# Swapping side chains on a minibinder for a Trm112 family protein

The starting design was a 94-residue minibinder set against a bacterial Trm112 family protein.

Target: MIDKELLAILACPDTRQPLALAGSDVIERINAAISAGTQKNVGGALVDTALEAGLVREDGARVYPIRDGIPVLLSEEGLPVSS

Starting design: MKKKEKKKYRLIIKFLYAQLILLYKKKPSEKAKEFVEKFKKIKSKNLSKGEILNFLKDLYDYLQKHGVQFLRLDEEEEEEIFKKAADFYFKEIQ

Predicted complex (target, then binder):
Amino acid sequence: MIDKELLAILACPDTRQPLALAGSDVIERINAAISAGTQKNVGGALVDTALEAGLVREDGARVYPIRDGIPVLLSEEGLPVSS
Amino acid sequence: MKKKEKKKYRLIIKFLYAQLILLYKKKPSEKAKEFVEKFKKIKSKNLSKGEILNFLKDLYDYLQKHGVQFLRLDEEEEEEIFKKAADFYFKEIQ
């Protein structure tokens, strides 16, 4: 689990918006798109590995994966959330 | 109180290293490799608090340059957090 105090100082690398631990509904939506072969990251690469956890941006439009307990806060690795 | 802040700065340093490793794996470069090597050897070099501070600032500047900008802080807050992180890390390696 990501530490609350660390999470409070993290921000989206593109917009500097706050991040929060993504709820299971957001993770399941992303994972459904990954399973369907339709989830790309900001860098344009197809994401083929399901998320165990992620950080959702305050506006709900971007998720950053947590892999091996580590948030991936590289701008290109962000996952746009489809409407 | 002080345990909470010590944990915070330990996590910030660990987090900086994790982002560096992720960046290095994605975009290998000699510069990233130098940061990785220096980070691994910081304990064995008896670096001063000031030297650790400069290293952390240089590392974060490098990360930002390559699209890893993750601290929700203004410039003054960044300076203060790195000073405190360097102080805690210096004490950890004594």

The binder's first helix ran from the target's acidic D3 and E5, across the hydrophobic L6, I9, L10 and I70 to L74, and ended near E76 and E77. A binder loop, G67 to R72, made backbone hydrogen bonds with target S75, A11 and I9.

Every structure and outcome here was computed by prediction, and no binding was measured. Each mutant was built on the current lead, the best design so far, and compared with it. Swaps always refer to the binder.

## L11Q + Q19N

Binder L11 rested on target D3, and Q19 hydrogen-bonded to the backbone of target P71 and L73. If tested, this mutant should come out far ahead of the starting design, and it became the current lead. The shorter N19 kept those bonds, while Q11 bonded to the backbone of target M1 and D3. An amide probably suits that exposed backbone better than leucine, though the swaps were not separated.

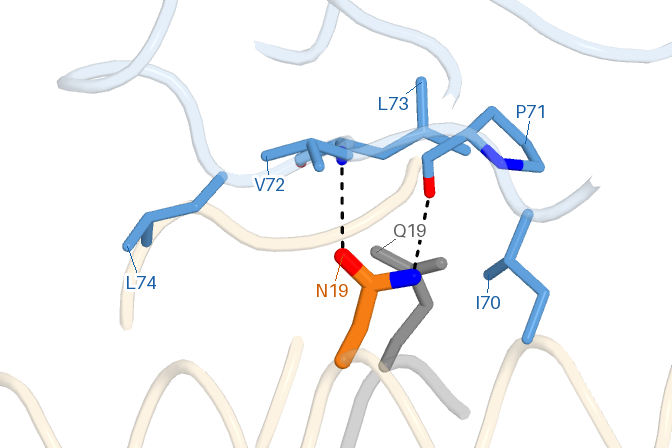
Q19N beside target I70 to L74, with the old side chain gray, the new one orange and target residues blue. Only one of the repeated predictions is pictured each time, with dashes for its possible hydrogen bonds; the text goes by what most predictions agree on, which may be fewer bonds.

## K8E + N19F

Binder K8 formed a salt bridge with target E5, and N19 bonded to the target's backbone. The predicted change in binding was a large decrease. E8 put negative charge near target D3, and F19 lay against target I70, P71 and L73 without hydrogen bonding. Repulsion and unsatisfied backbone groups could both have contributed.

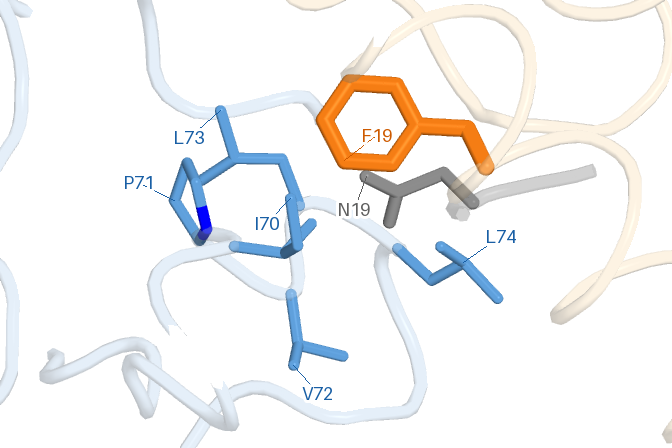
N19F beside target I70 to L74.

## Q11L + Q69K

Binder Q11 held the target's N-terminal backbone, while loop residue Q69 grazed target P13 and L73. This mutant was predicted to bind far less tightly than the current lead. L11 traded the hydrogen bonds for contact with target L6, a plausible cost, and K69 brought positive charge near target R16.

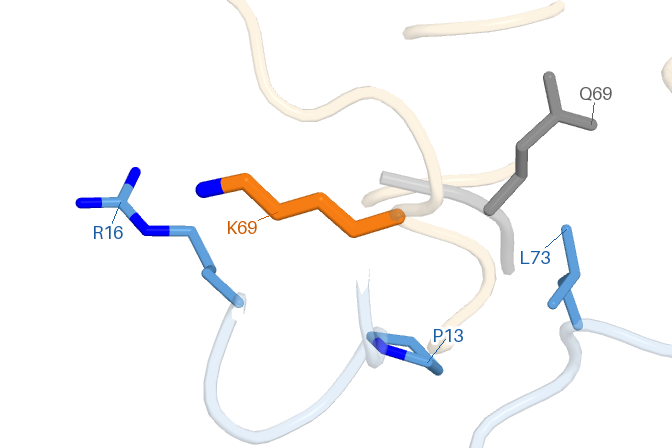
Q69K with target P13, R16 and L73.

## K8N + Q11F + L71M + R72M

Binder K8 and Q11 engaged the target's N-terminus, L71 touched target I9, and R72 bonded to the backbone of target A8 and I9. In a test, this mutant should fall far behind. F11 found hydrophobic partners and M71 stayed on target I9, but the polar links at 8, 11 and 72 vanished. The added packing apparently could not replace them.

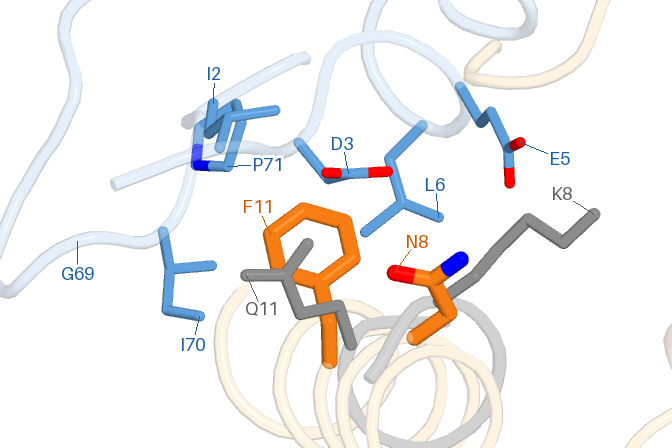
Q11F and K8N near target D3, E5, L6 and I70.

## Q11H + L71F

Binder Q11 bonded to target M1 and D3, and L71 leaned on target I9. Modelled binding dropped sharply. F71 kept its partner, whereas H11 touched target D3 without the backbone bonds, suggesting that polarity alone cannot replace glutamine's reach and geometry.

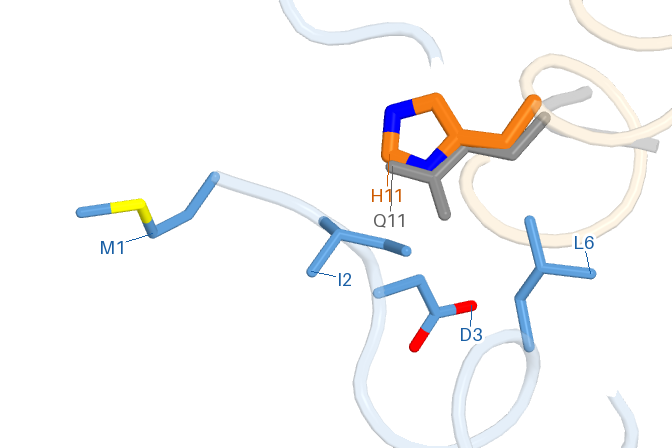
Q11H with target M1, I2, D3 and L6.

## F15Y + K26D + R72Q + I81K

Binder F15 sat among target I2, L6, I70 and P71, K26 paired with target E77, R72 held the backbone around target I9, and I81 brushed I9. The mutant was expected to bind far more weakly. The model could not place it reliably, so no contacts explain the loss, although aspartate facing target E77 would be chemically unfavorable.

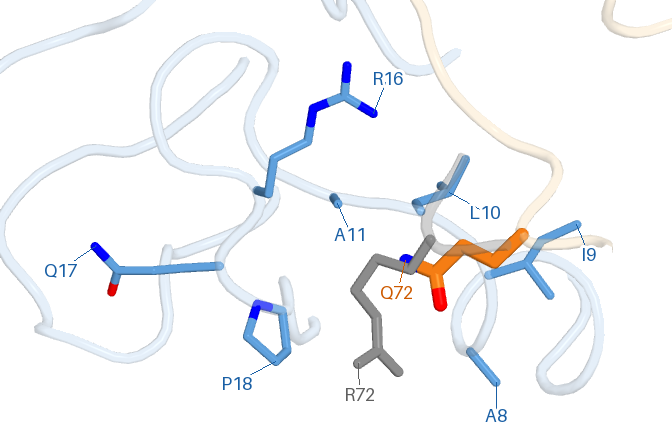
R72Q beside target A8 to A11 and R16 to P18.

## L22I + L23Q + K27N + L73Q

Binder L22 covered target V72 and L74, L23 skimmed L74, K27 paired with target E76, and the binder's L73 touched target I9. If tested, this mutant should trail the current lead badly. Its position on the target was again uncertain, leaving the cause open. The swaps removed both hydrophobic surface and a complementary charge.

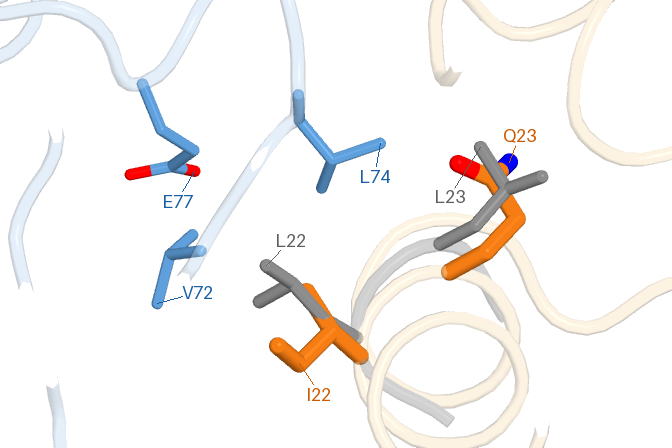
L22I and L23Q with target V72, L74 and E77.

## K4N + I12M + F70N + L73E

Binder K4 grazed target D3 and E5, I12 touched target L6, F70 made a backbone bond with target A11, and binder L73 met target I9. Predicted binding decreased. M12 and N70 kept the old contacts, and N70 and E73 bonded to target R16. Those gains may not have repaid losing the packing on target I9 and binder K8's salt bridge.

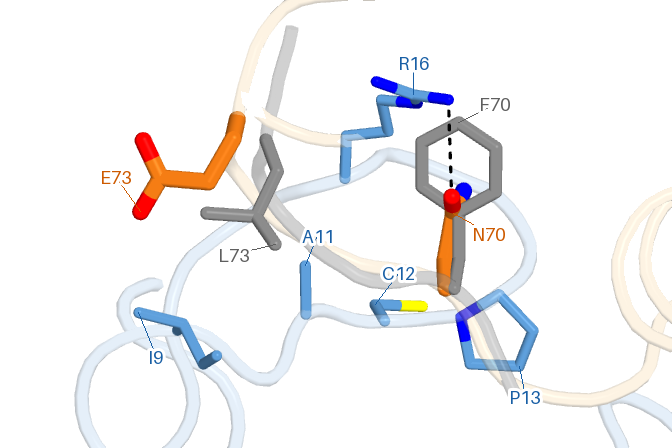
F70N and L73E near target I9, A11, P13 and R16.

## K8L + Q11A

Binder K8 paired with target E5, and Q11 bonded to target M1 and D3. The mutant was predicted to bind less tightly. L8 lay against target E5 and L6, while A11 hardly reached the target. Neither side chain can hydrogen-bond, which probably mattered on this polar stretch.

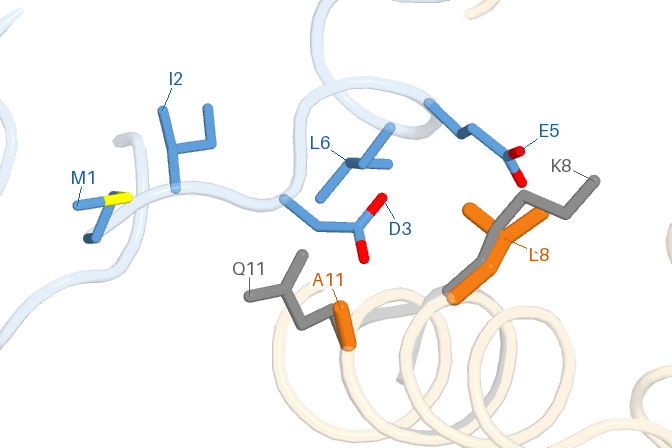
K8L and Q11A with target M1, I2, D3, E5 and L6.

## K4L + F15L + K26G + R72K

Binder K4 was peripheral, F15 filled the hydrophobic patch, K26 paired with target E77, and R72 bonded to target A8 and I9. This mutant should come out behind if tested. L15 touched only target P71 and L73, G26 lost the salt bridge, and K72 lost target A8 and P18. Any of these losses could have contributed.

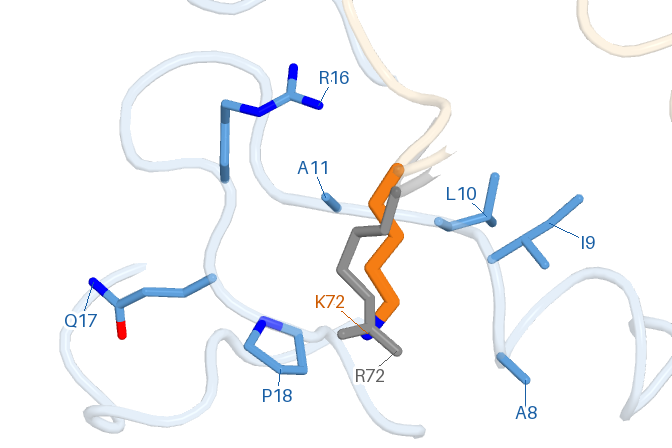
R72K beside target A8 to A11 and R16 to P18.

## F15W + L22K

Binder F15 lay in the patch around target L6, and L22 covered target V72 and L74. The computed effect was a large decrease in binding. W15 added contact with target L10, and K22 reached target E77 without a salt bridge. The contacts hardly explain the drop, though a bulkier ring or a charge against hydrophobic surface might.

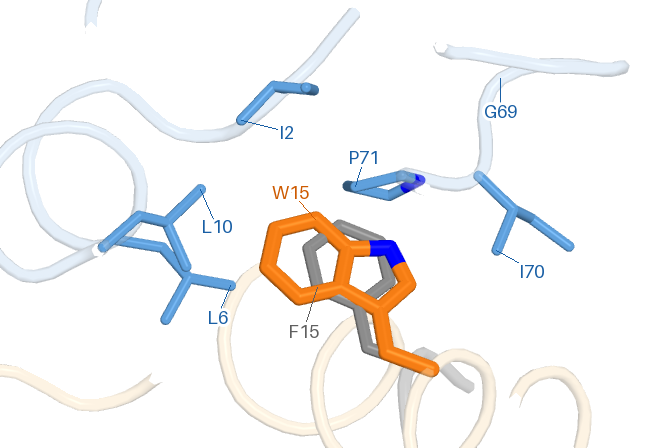
F15W among target I2, L6, L10, I70 and P71.

## K7H + L22H

Binder K7 touched target D3 and bonded to the M1 backbone, while L22 lay on target V72 and L74. The mutant was expected to bind less tightly. Both histidines kept these contacts, and H22 even bonded to target E77, so the contacts offer no explanation. Leucine may simply suit that hydrophobic spot better.

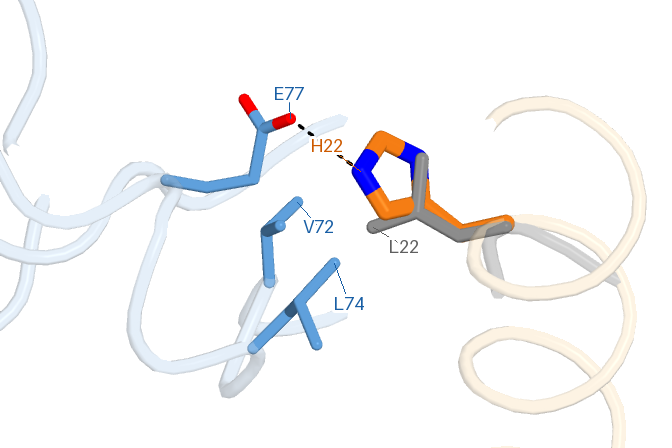
L22H with target V72, L74 and E77.

## K7Y + F15L

Binder K7 met target M1 and D3, and F15 contacted target I2, L6, I70 and P71. If tested, this mutant should finish about level with the current lead, which stayed in place. Y7 preserved lysine's contacts, and L15 again settled on target P71 and L73. Leucine seemed tolerable here, casting suspicion on the swaps that accompanied it earlier.

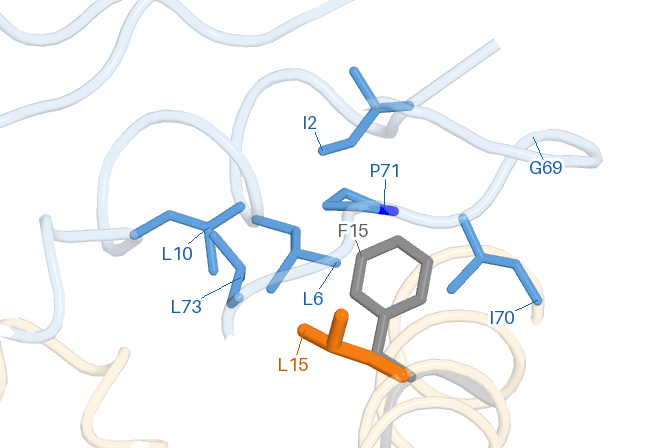
F15L among target I2, L6, P71 and L73.

## I12L + K26R

Binder I12 touched target L6, and K26 paired with target E77. Predicted binding increased, and this mutant became the current lead. L12 stayed on target L6, while R26 kept the salt bridge and also lay against target L74. Arginine's longer reach may have helped, as may leucine's preference for helices.

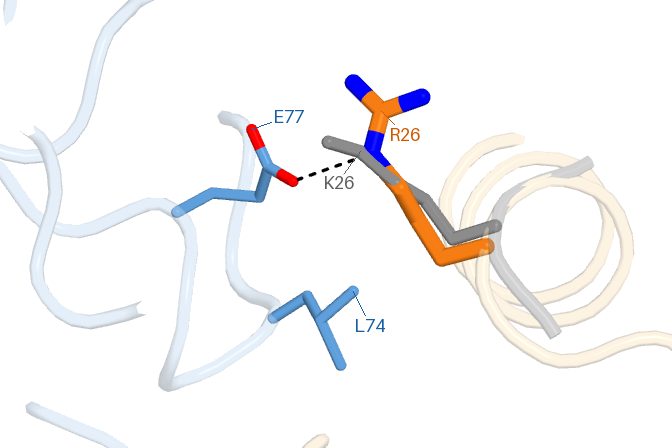
K26R with target L74 and E77.

## K8Y + Q11M + L23D + F70Y

Binder K8 and Q11 made their polar links to the target's N-terminus, L23 brushed target L74, and F70 rested on target L10 and L73. The mutant was predicted to bind far less tightly. Y8 and M11 kept packing but lost those links, D23 remained marginal, and Y70 shifted toward target A11 and R16. Once more, replacing Q11 accompanied a loss.

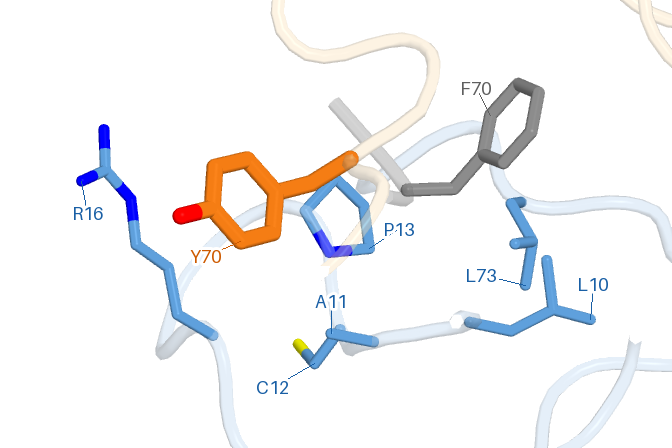
F70Y with target L10, A11, R16 and L73.

## K4R + F15Y + L23F + L71R

Binder K4 and L23 grazed target D3 and L74 respectively, F15 occupied the hydrophobic patch, and L71 touched target I9. In a test, this mutant should land far behind. R4 gained a salt bridge with target E5 and F23 packed against target L74, but Y15 left target I2, L6 and I70. Its hydroxyl, or R71's charge against target I9, may have been poorly accommodated.

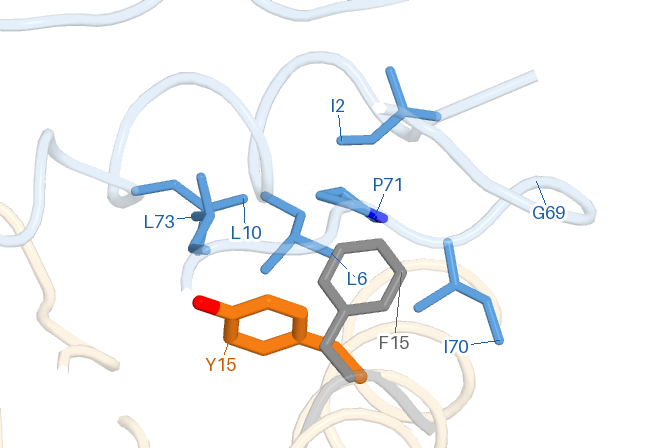
F15Y among target I2, L6, L10, P71 and L73.

## K4S + K7R + K27R + V68A

Binder K4 grazed target D3, K7 bonded to target M1, K27 paired with target E76, and V68 touched target L74. Modelled binding increased, making this the current lead. R27 kept the salt bridge, but S4, R7 and A68 made only glancing contact. The contacts do not explain the gain, though they suggest that the bond from position 7 was dispensable.

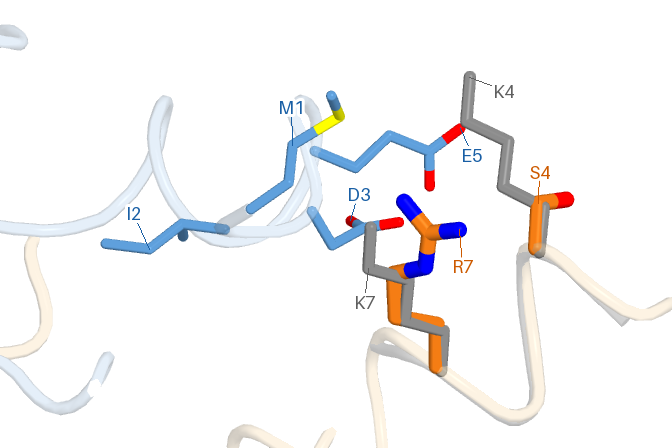
K7R and K4S with target M1, I2, D3 and E5.

## K3E + K8M

Binder K3 had no lasting target contact, and K8 paired with target E5. The mutant was predicted to bind about as tightly as the current lead and was not kept. E3 stayed clear, while M8 lay along target D3, E5 and L6, perhaps making up for the lost salt bridge.

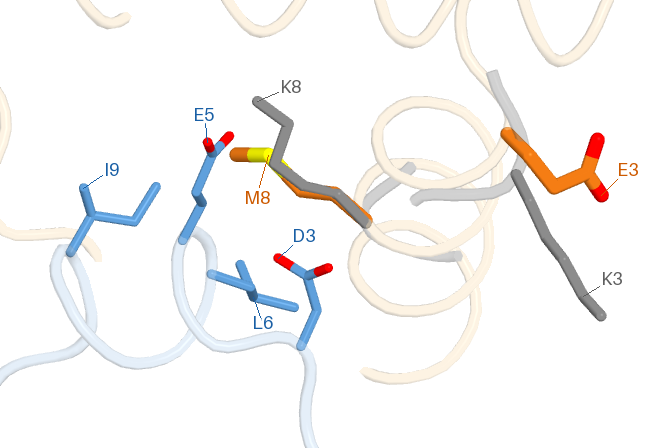
K8M and K3E with target D3, E5, L6 and I9.

## K8M + Q69K

Binder K8 paired with target E5, and Q69 rested against target R16. If tested, this mutant should come out roughly level, so the current lead stood. M8 touched target D3 and L6, and K69 made a backbone bond to target R16 despite their like charges. This tolerance points to Q11L as the likelier cause of the earlier loss with Q11L + Q69K.

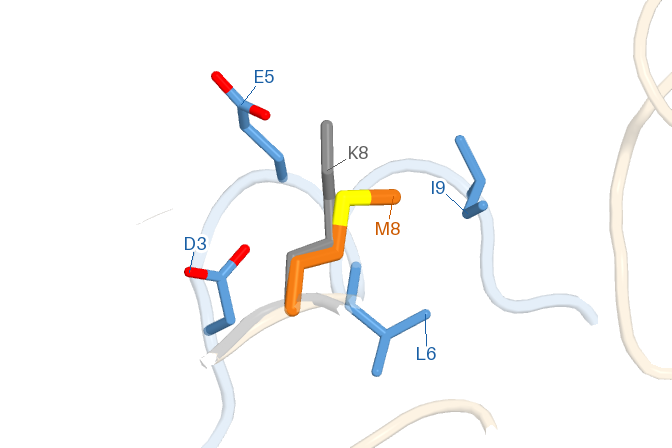
K8M with target D3, E5, L6 and I9.

## What this target wants from a binder

The best design carried K4S + K7R + L11Q + I12L + Q19N + K26R + K27R + V68A. It had a confidently modelled interface and was predicted to bind far better than the start.

Final design: MKKSEKRKYRQLIKFLYANLILLYKRRPSEKAKEFVEKFKKIKSKNLSKGEILNFLKDLYDYLQKHGAQFLRLDEEEEEEIFKKAADFYFKEIQ

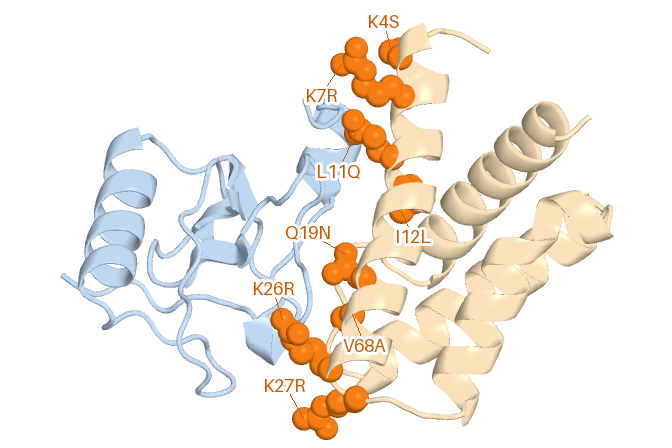
The final complex, with the target pale blue, the binder pale orange and side chains that differ from the start as orange spheres.

The predictions favor amides that reach the target's exposed backbone: binder Q11 for target M1 and D3, and N19 for target P71 and L73. Every mutant replacing either fared worse, though always alongside other swaps.

They also favor hydrophobic side chains of moderate size along the helix: leucine at 12 against target L6, phenylalanine or possibly leucine at 15, and leucine at 22 over target V72 and L74. Positive charges at binder 26 and 27 suit target E77 and E76, while position 8 accepted lysine or methionine. In the loop, the favored designs kept F70, L71, R72 and L73, with their backbone bonds and packing around target I9 to A11.

The predictions argue against acids facing the target's acidic patches, tyrosine or tryptophan at 15, polar residues at 22, and trading the backbone hydrogen bonds at 11 and 19 for extra packing.